Designing a minibinder against DhaS

The target is the dihydroxyacetone kinase transcriptional activator DhaS, from Bacillota.

Target sequence: MADSNITKKALAEVMKNLLCTMPFSKISVSDICEACGMNRKSFYYHFKDKYDLVNWIFYTEFFETACSHPFENGWDFMQGICDYFYANHSFYRKAFEISGQNSFRDYFREMLEPILLQYSAEMFHSENPPEFFITFISDAYIISIIRWLSTKNCIEPTIYVQQLRSCSEICIRNVSGNAGSCL

Starting binder sequence: SENSENTLLINVIIKFFSKYISKLGDIKKSRKLIKILKKYAKKFAKAKFISEQKDLLRELTKELKKVLYS

Computed backbone of the complex, before any changes:
Amino acid sequence: MADSNITKKALAEVMKNLLCTMPFSKISVSDICEACGMNRKSFYYHFKDKYDLVNWIFYTEFFETACSHPFENGWDFMQGICDYFYANHSFYRKAFEISGQNSFRDYFREMLEPILLQYSAEMFHSENPPEFFITFISDAYIISIIRWLSTKNCIEPTIYVQQLRSCSEICIRNVSGNAGSCL
Amino acid sequence: SENSENTLLINVIIKFFSKYISKLGDIKKSRKLIKILKKYAKKFAKAKFISEQKDLLRELTKELKKVLYS
Repeated sequence: MADSNITKKALAEVMKNLLCTMPFSKISVSDICEACGMNRKSFYYHFKDKYDLVNWIFYTEFFETACSHPFENGWDFMQGICDYFYANHSFYRKAFEISGQNSFRDYFREMLEPILLQYSAEMFHSENPPEFFITFISDAYIISIIRWLSTKNCIEPTIYVQQLRSCSEICIRNVSGNAGSCL
Repeated sequence: SENSENTLLINVIIKFFSKYISKLGDIKKSRKLIKILKKYAKKFAKAKFISEQKDLLRELTKELKKVLYS
């Protein structure tokens, strides 16, 4: 299984090329396998479906390559994510358009939520933010990122994250500094 | 290694929560959070597919919320 990552990376490269040129809904596992010179059984040994492959591309590229250095805090983590999306925006613009239960958007939301939960607990100065707030801010981040990546000349990720942080700090101040908001 | 790859995300979560826990004055809550994080570190190490990690993330978030909002 030392060759497992080599196979996964070959499938990932094919998926990136296909997604840049055609809609995700028209990409079949057969298309991916034919482009790689492998059979469907080999694909399903590594990935549950083509959605799982897209999610794995994010996971492996971001966590192995982009964040091998330690993150100091949650905003450092968010900056790392946005830098990575910016460098690969043509792919992630398409990836965020995927619909369905195992969509990249759904995976990204599930990945982000526990990190935001800790981050909010640390940042709010109260015991915990309202539980609904975590869901709300996580959805807001996702939609904002999607819009940012969809802009033809999306702004530099450092500037974008500063805007995101400024808005978040305003929301945090109003939630944590007002006892009625924490209820 | 593949085991190292499987645990990258959970290790980030553990690092951030460890920082929070070190400032938390509630020993009982701290023990519960550490226990949850250790449990999921083992589960993530065994996950083969990203879809399995997604299910684990959902479960982890649910357990963490129970402690934080108790």

Nothing here was measured in a lab: both the structures and the effect of each replacement are computed predictions.

1. Q: What does S51V, early in the binder's third helix, do? A: Predicted affinity is about unchanged. Like serine, valine hydrogen-bonds to target Asp52 through the main chain, and it also touches target Lys48 and Asn102. Those polar neighbors probably offer a hydrophobic side chain little reward. The parent sequence, meaning the best design so far, keeps Ser51.

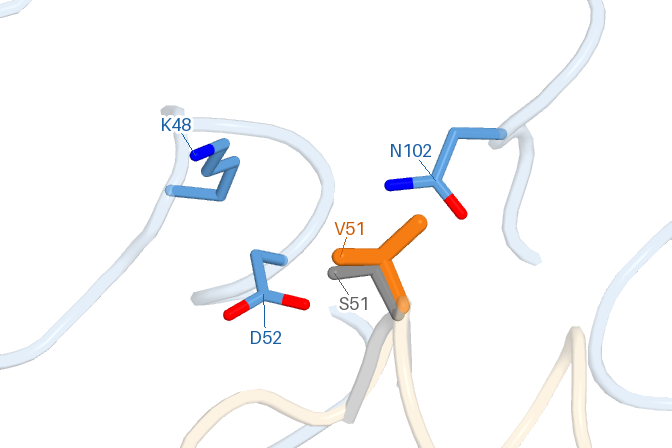
S51V near target Lys48, Asp52 and Asn102, with the old side chain gray, the new one orange and target residues blue. Each close-up shows one of several predicted models, with close polar atoms joined by dashes; only those that persist from model to model count as bonds in the text.

2. Q: How does F16E fare in the binder's first helix? A: It is disfavored by the calculation. Phe16 nestles among target Phe71, Asn73, Phe77, Ile115 and Gln118, whereas glutamate touches only Gln118 and Tyr119. A charged side chain is likely a poor substitute for a ring in this largely hydrophobic pocket, and Phe16 stays.

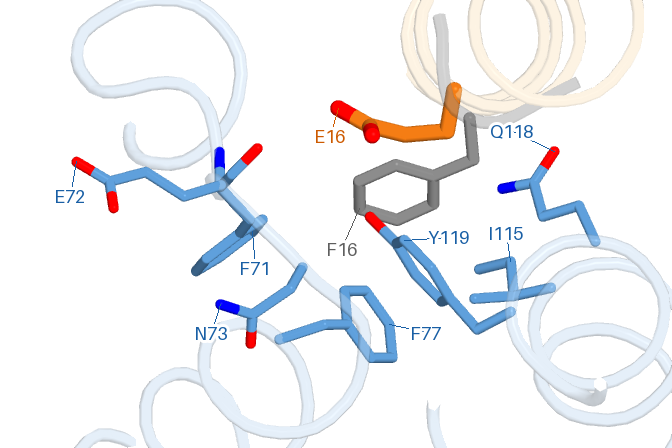
F16E with target Phe71, Phe77, Ile115, Gln118 and Tyr119.

3. Q: What follows from L9T, earlier in the same helix? A: The binder is less likely to bind, by the model. Leu9 lies against target Tyr59, Phe63 and Met111, but threonine retains only Phe63. The shorter, more polar side chain seems unable to span this greasy patch, so the parent sequence keeps leucine.

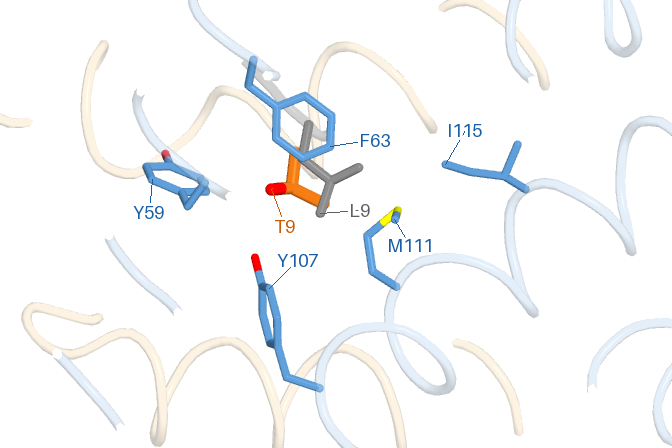
L9T with target Tyr59, Phe63 and Met111.

4. Q: And K19Y, farther along the first helix? A: This replacement is computed to be unfavorable. Lys19 donates a hydrogen bond to the backbone of target Glu72, while tyrosine finds no lasting partner. Binder Ile13 also loses touch with target Pro114. Lysine's flexible, charged tip may suit this acidic loop better than a stiff ring, and it is retained.

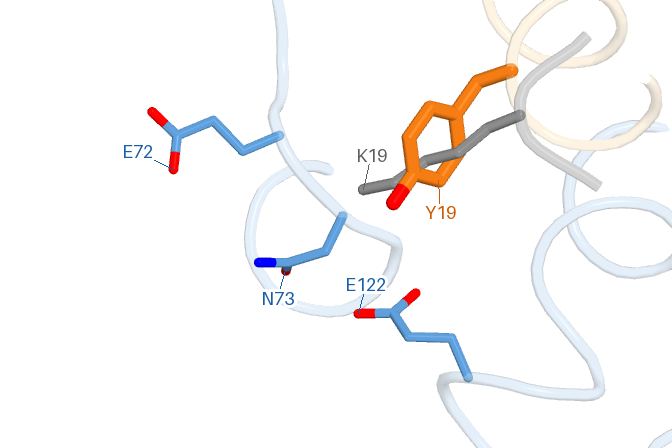
K19Y with target Glu72, Asn73 and Glu122.

5. Q: What happens next door with Y20R? A: Predicted affinity is lower. Tyr20 rests on target Gln118 and Ala121. Arginine keeps Gln118, gives up Ala121, and hydrogen-bonds to target Ser120, Asn128 and the backbones of Leu117 and Glu127. Exposed hydrogen bonds compete with water, which may be why they fail to make up for the ring. Tyr20 remains.

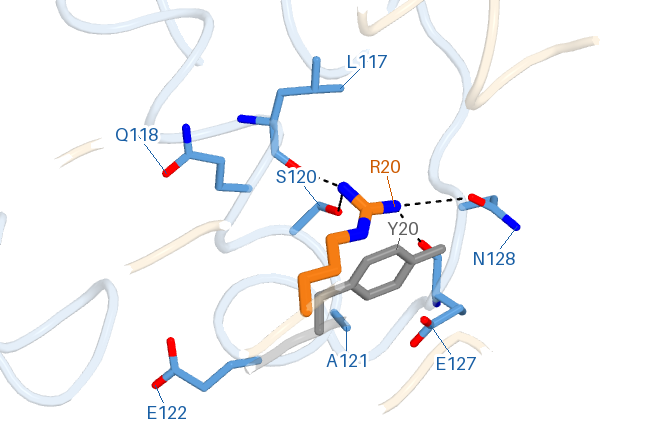
Y20R with target Leu117, Gln118, Ser120, Ala121, Glu127 and Asn128.

6. Q: What does the model make of L8M, near the start of the first helix? A: The binder becomes more likely to bind, by the model. Leu8 touches target Tyr59, Phe63 and Glu64. Methionine keeps Phe63 and a backbone hydrogen bond to Tyr59, and reaches Cys67, so its longer, flexible chain may fit the hydrophobic surface more comfortably. Contacts also shift elsewhere, with binder Tyr20 meeting target Glu122 and binder Lys65 losing its salt bridge to target Glu113, so the cause may not be purely local. Met8 enters the parent sequence.

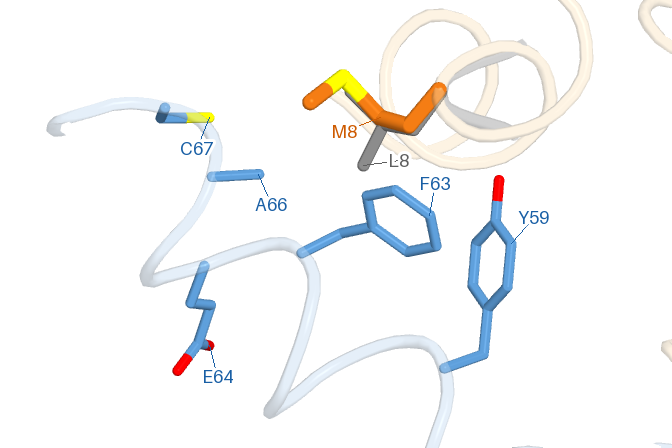
L8M with target Tyr59, Phe63, Glu64 and Cys67.

7. Q: How does I50Q, at the start of the binder's third helix, compare with this parent sequence? A: The calculation finds little difference. Both side chains lie against target Asn55, Trp56, Tyr59 and Tyr107, and the backbone hydrogen bond to target Asp52 persists. Glutamine apparently covers this partly polar, partly aromatic site about as well as isoleucine. Ile50 is kept.

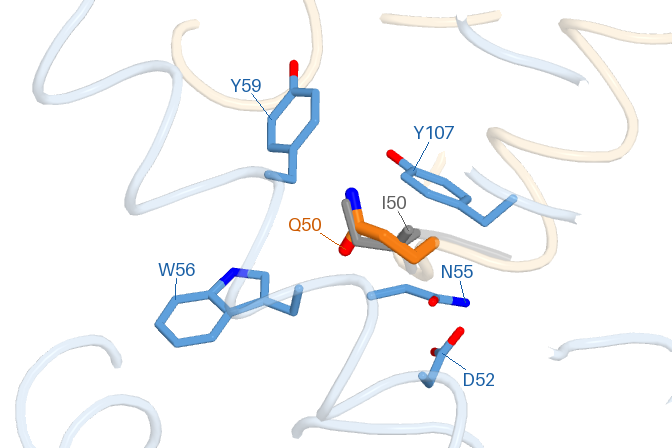
I50Q with target Asp52, Asn55, Trp56, Tyr59 and Tyr107.

8. Q: What about F49S, in the binder loop just before that helix? A: It is computed to be unfavorable. Phe49 leans on target His46, Phe47 and Lys48, while serine holds no persistent contact. Neighboring binder Ile50 also loses its backbone hydrogen bond to target Asp52. The ring probably anchors this loop in a way that a small hydroxyl cannot, and Phe49 stays.

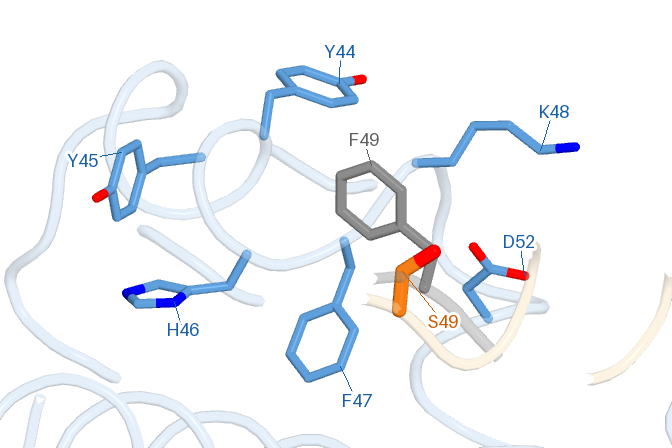
F49S with target His46, Phe47, Lys48 and Asp52.

9. Q: Back in the first helix, what comes of K15R? A: Predicted affinity is much the same. Lys15 hydrogen-bonds to the backbone of target Phe71 and forms a salt bridge with target Glu72. Arginine preserves the hydrogen bond but not the bridge, which suggests that this charge pair contributes little. The replacement is not carried forward.

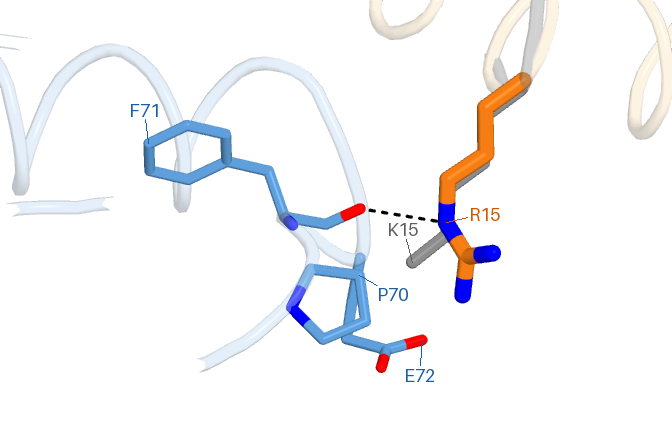
K15R with target Pro70, Phe71 and Glu72.

10. Q: What does K15Y do at the same position? A: It is neither favored nor disfavored by the calculation. Tyrosine replaces lysine's interactions by lying against target Glu72 and hydrogen-bonding to it, while binder Lys19 loses a salt bridge to that same glutamate. Position 15 evidently does not need a positive charge, though the parent sequence retains lysine.

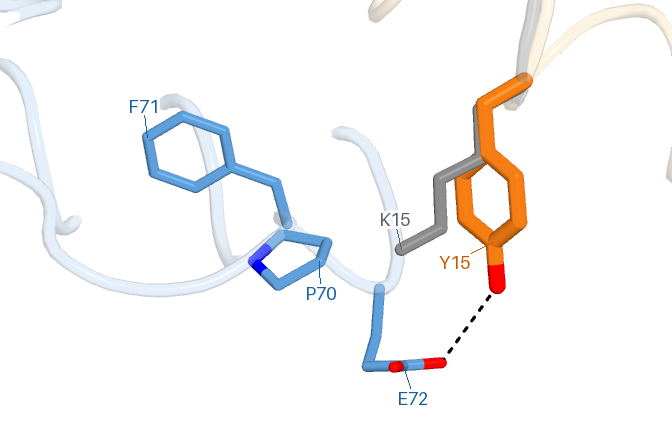
K15Y with target Pro70, Phe71 and Glu72.

11. Q: What is the effect of S51T in the binder's third helix? A: The binder is about as likely to bind as before, by the model. Threonine keeps serine's backbone hydrogen bond to target Asp52 and adds side-chain hydrogen bonding and close contact with it. Serine, valine and threonine all fare alike, perhaps because the main-chain bond they share matters most. Ser51 remains.

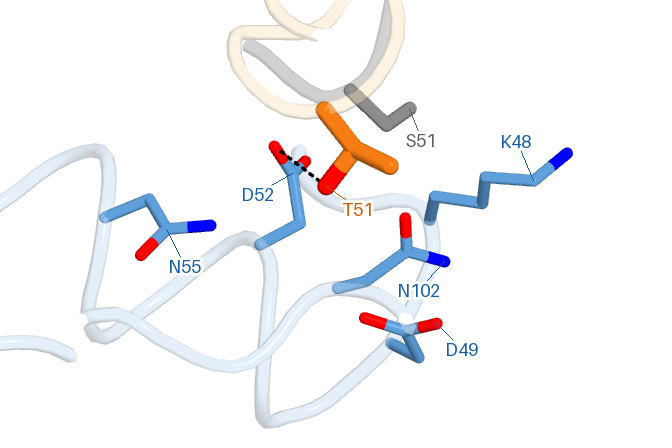
S51T with target Lys48, Asp52, Asn55 and Asn102.

12. Q: Where does Y20D, in the first helix, lead? A: To lower predicted affinity. Tyr20 now lies against target Ala121 and Glu122. Aspartate loses both contacts and puts a negative charge near Glu122. Repulsion may contribute, but positively charged arginine was also disfavored, so the missing ring is the more general explanation. Both replacements also separate binder Ile13 from target Pro114. Tyrosine is kept.

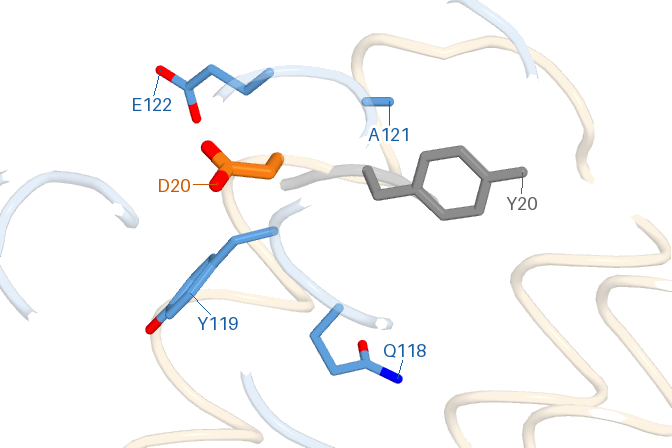
Y20D with target Gln118, Tyr119, Ala121 and Glu122.

13. Q: How does the calculation treat L9V in the same helix? A: It disfavors the replacement. Valine still touches target Tyr59 and Phe63, but loses leucine's contact with Met111 and the backbone hydrogen bond to Tyr59. Threonine missed Met111 too, so being hydrophobic seems insufficient without leucine's reach. Both replacements also branch at the beta carbon, which tends to suit a helix less well. Leu9 stays.

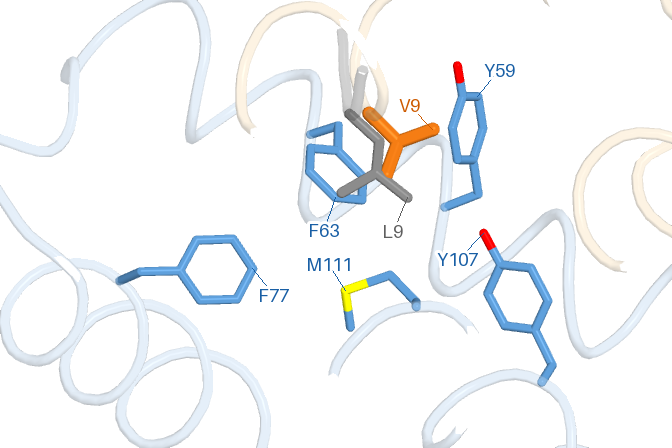
L9V with target Tyr59, Phe63 and Met111.

14. Q: What results from Q53Y in the binder's third helix? A: Predicted affinity is much lower. Gln53 touches target Tyr59 and hydrogen-bonds to target Tyr107, and tyrosine keeps only the Tyr59 contact. Binder Ile50 loses its backbone bond to target Asp52, and distant binder Leu68 leaves target Ala121. The bulky ring may disturb how the helix sits, although the contacts do not fully explain so large a drop. Gln53 is retained.

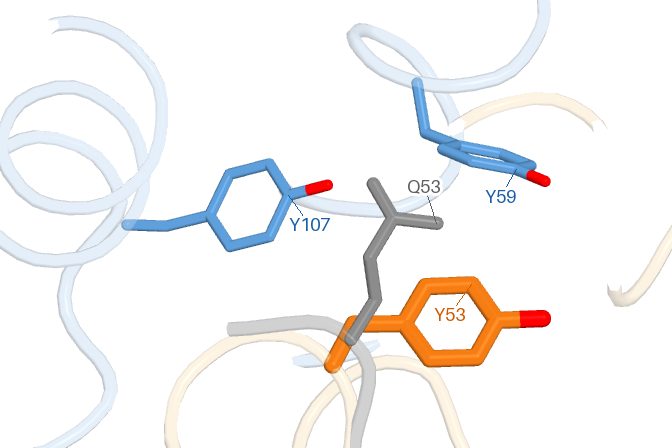
Q53Y with target Tyr59 and Tyr107.

15. Q: And E52M, one residue earlier? A: The calculation is essentially indifferent. Neither glutamate nor methionine stays in contact with the target, so exchanging a charge for a hydrophobic chain presumably has little to act on. The parent sequence keeps Glu52.

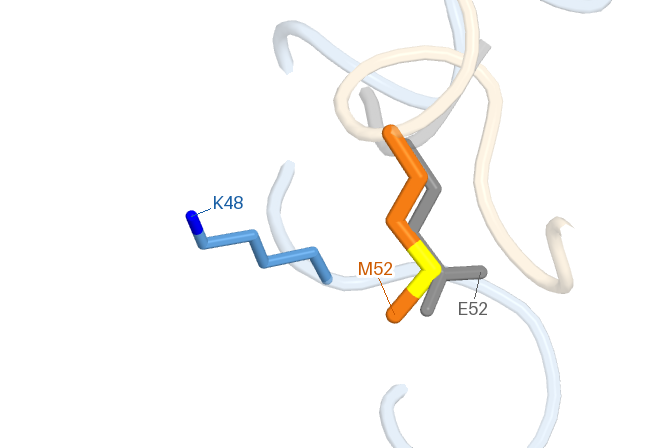
E52M with target Lys48.

16. Q: How does F17W fare in the first helix? A: It is favored by the calculation. Phe17 touches only target Gln118. Tryptophan keeps that contact, extends to target Leu117 and hydrogen-bonds to the backbone of target Pro114. Nearby, binder Ile13 gains target Ile115, and binder Tyr20 regains target Gln118. The indole plausibly helps by combining a broader surface with a hydrogen-bond donor that phenylalanine lacks. Trp17 joins Met8 in the parent sequence.

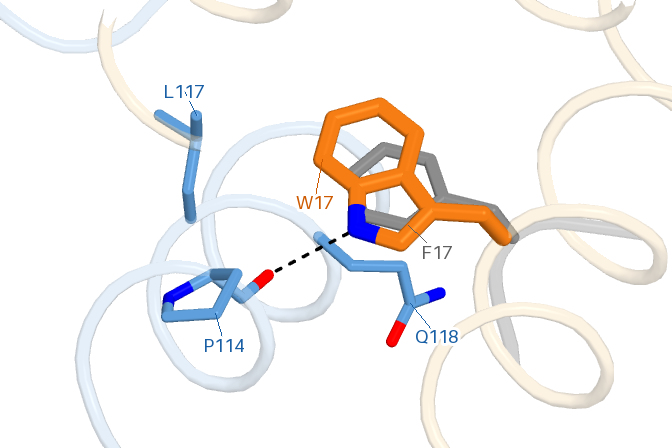
F17W with target Pro114, Leu117 and Gln118.

17. Q: What does T61V do, midway along the binder's third helix? A: Predicted affinity hardly moves. Thr61 touches target Glu113, and valine touches both Glu113 and Pro114. The two side chains have nearly the same shape, and threonine's hydroxyl makes no hydrogen bond to the target, so little seems to be gained or lost. Thr61 stays.

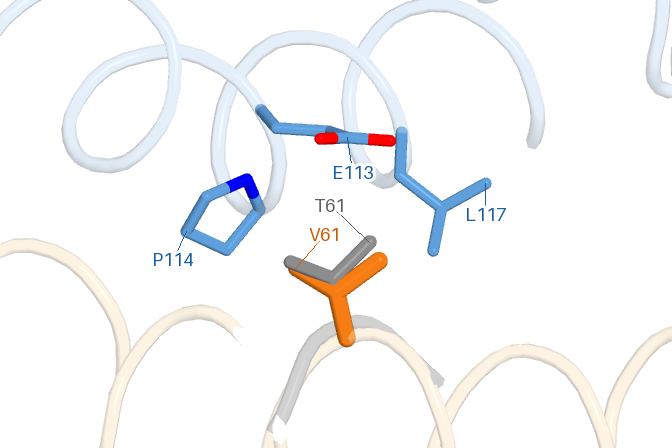
T61V with target Glu113, Pro114 and Leu117.

18. Q: What comes of V12I in the first helix? A: It is computed to be roughly neutral. Val12 touches target Phe77, and the longer isoleucine also reaches target Phe63 and Phe71. These aromatic neighbors should suit either side chain, and the contacts do not show why the added coverage brings no clear benefit. Val12 is kept.

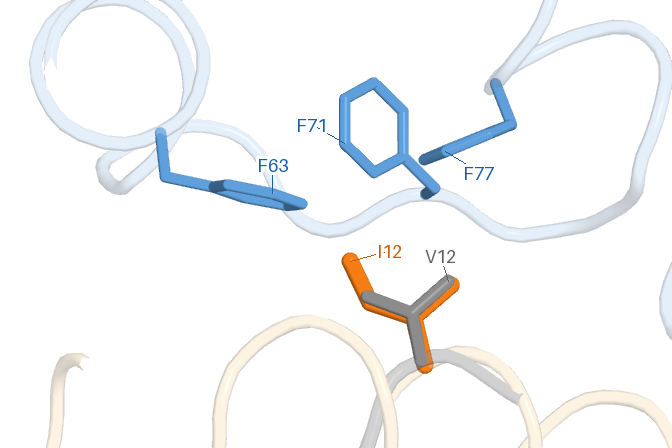
V12I with target Phe63, Phe71 and Phe77.

The best design overall carries L8M/F17W. Its interface is modelled with confidence, and its predicted affinity is higher than that of the starting binder.

Final binder sequence: SENSENTMLINVIIKFWSKYISKLGDIKKSRKLIKILKKYAKKFAKAKFISEQKDLLRELTKELKKVLYS

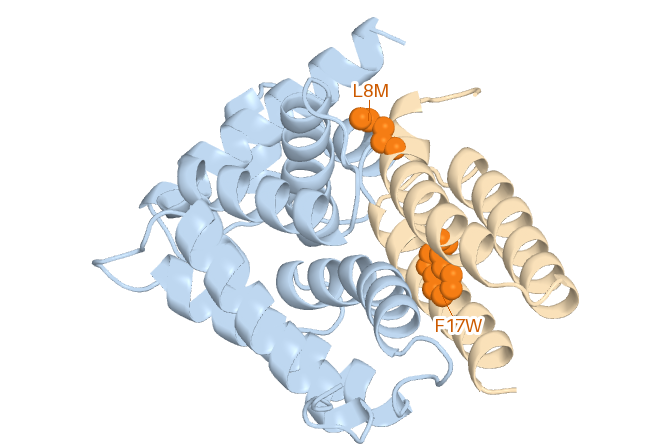
The whole final complex, with the target pale blue, the binder pale orange and the changed side chains, Met8 and Trp17, as orange spheres.

What does DhaS want from a binder? The predictions favor long hydrophobic side chains and rings along the binder's first helix. Methionine at 8 lies against target Phe63, leucine at 9 reaches target Met111, and phenylalanine at 16 fills the pocket by target Phe71, Phe77 and Ile115. Tryptophan at 17 covers target Leu117 while bonding to the backbone of Pro114, and tyrosine at 20 rests over target Ala121. The predictions also favor lysine at 19 near target Glu72, phenylalanine at 49 against target His46 and Phe47, and glutamine at 53 beside target Tyr59.

Binder positions 12, 15, 50, 51, 52 and 61 tolerate the replacements tried, and extra contacts alone do not ensure a computed gain. The calculations argue against shortening Leu9, exchanging the rings at 16 or 20 for charged side chains, shrinking Phe49 to serine, and placing tyrosine at 19 or, above all, at 53.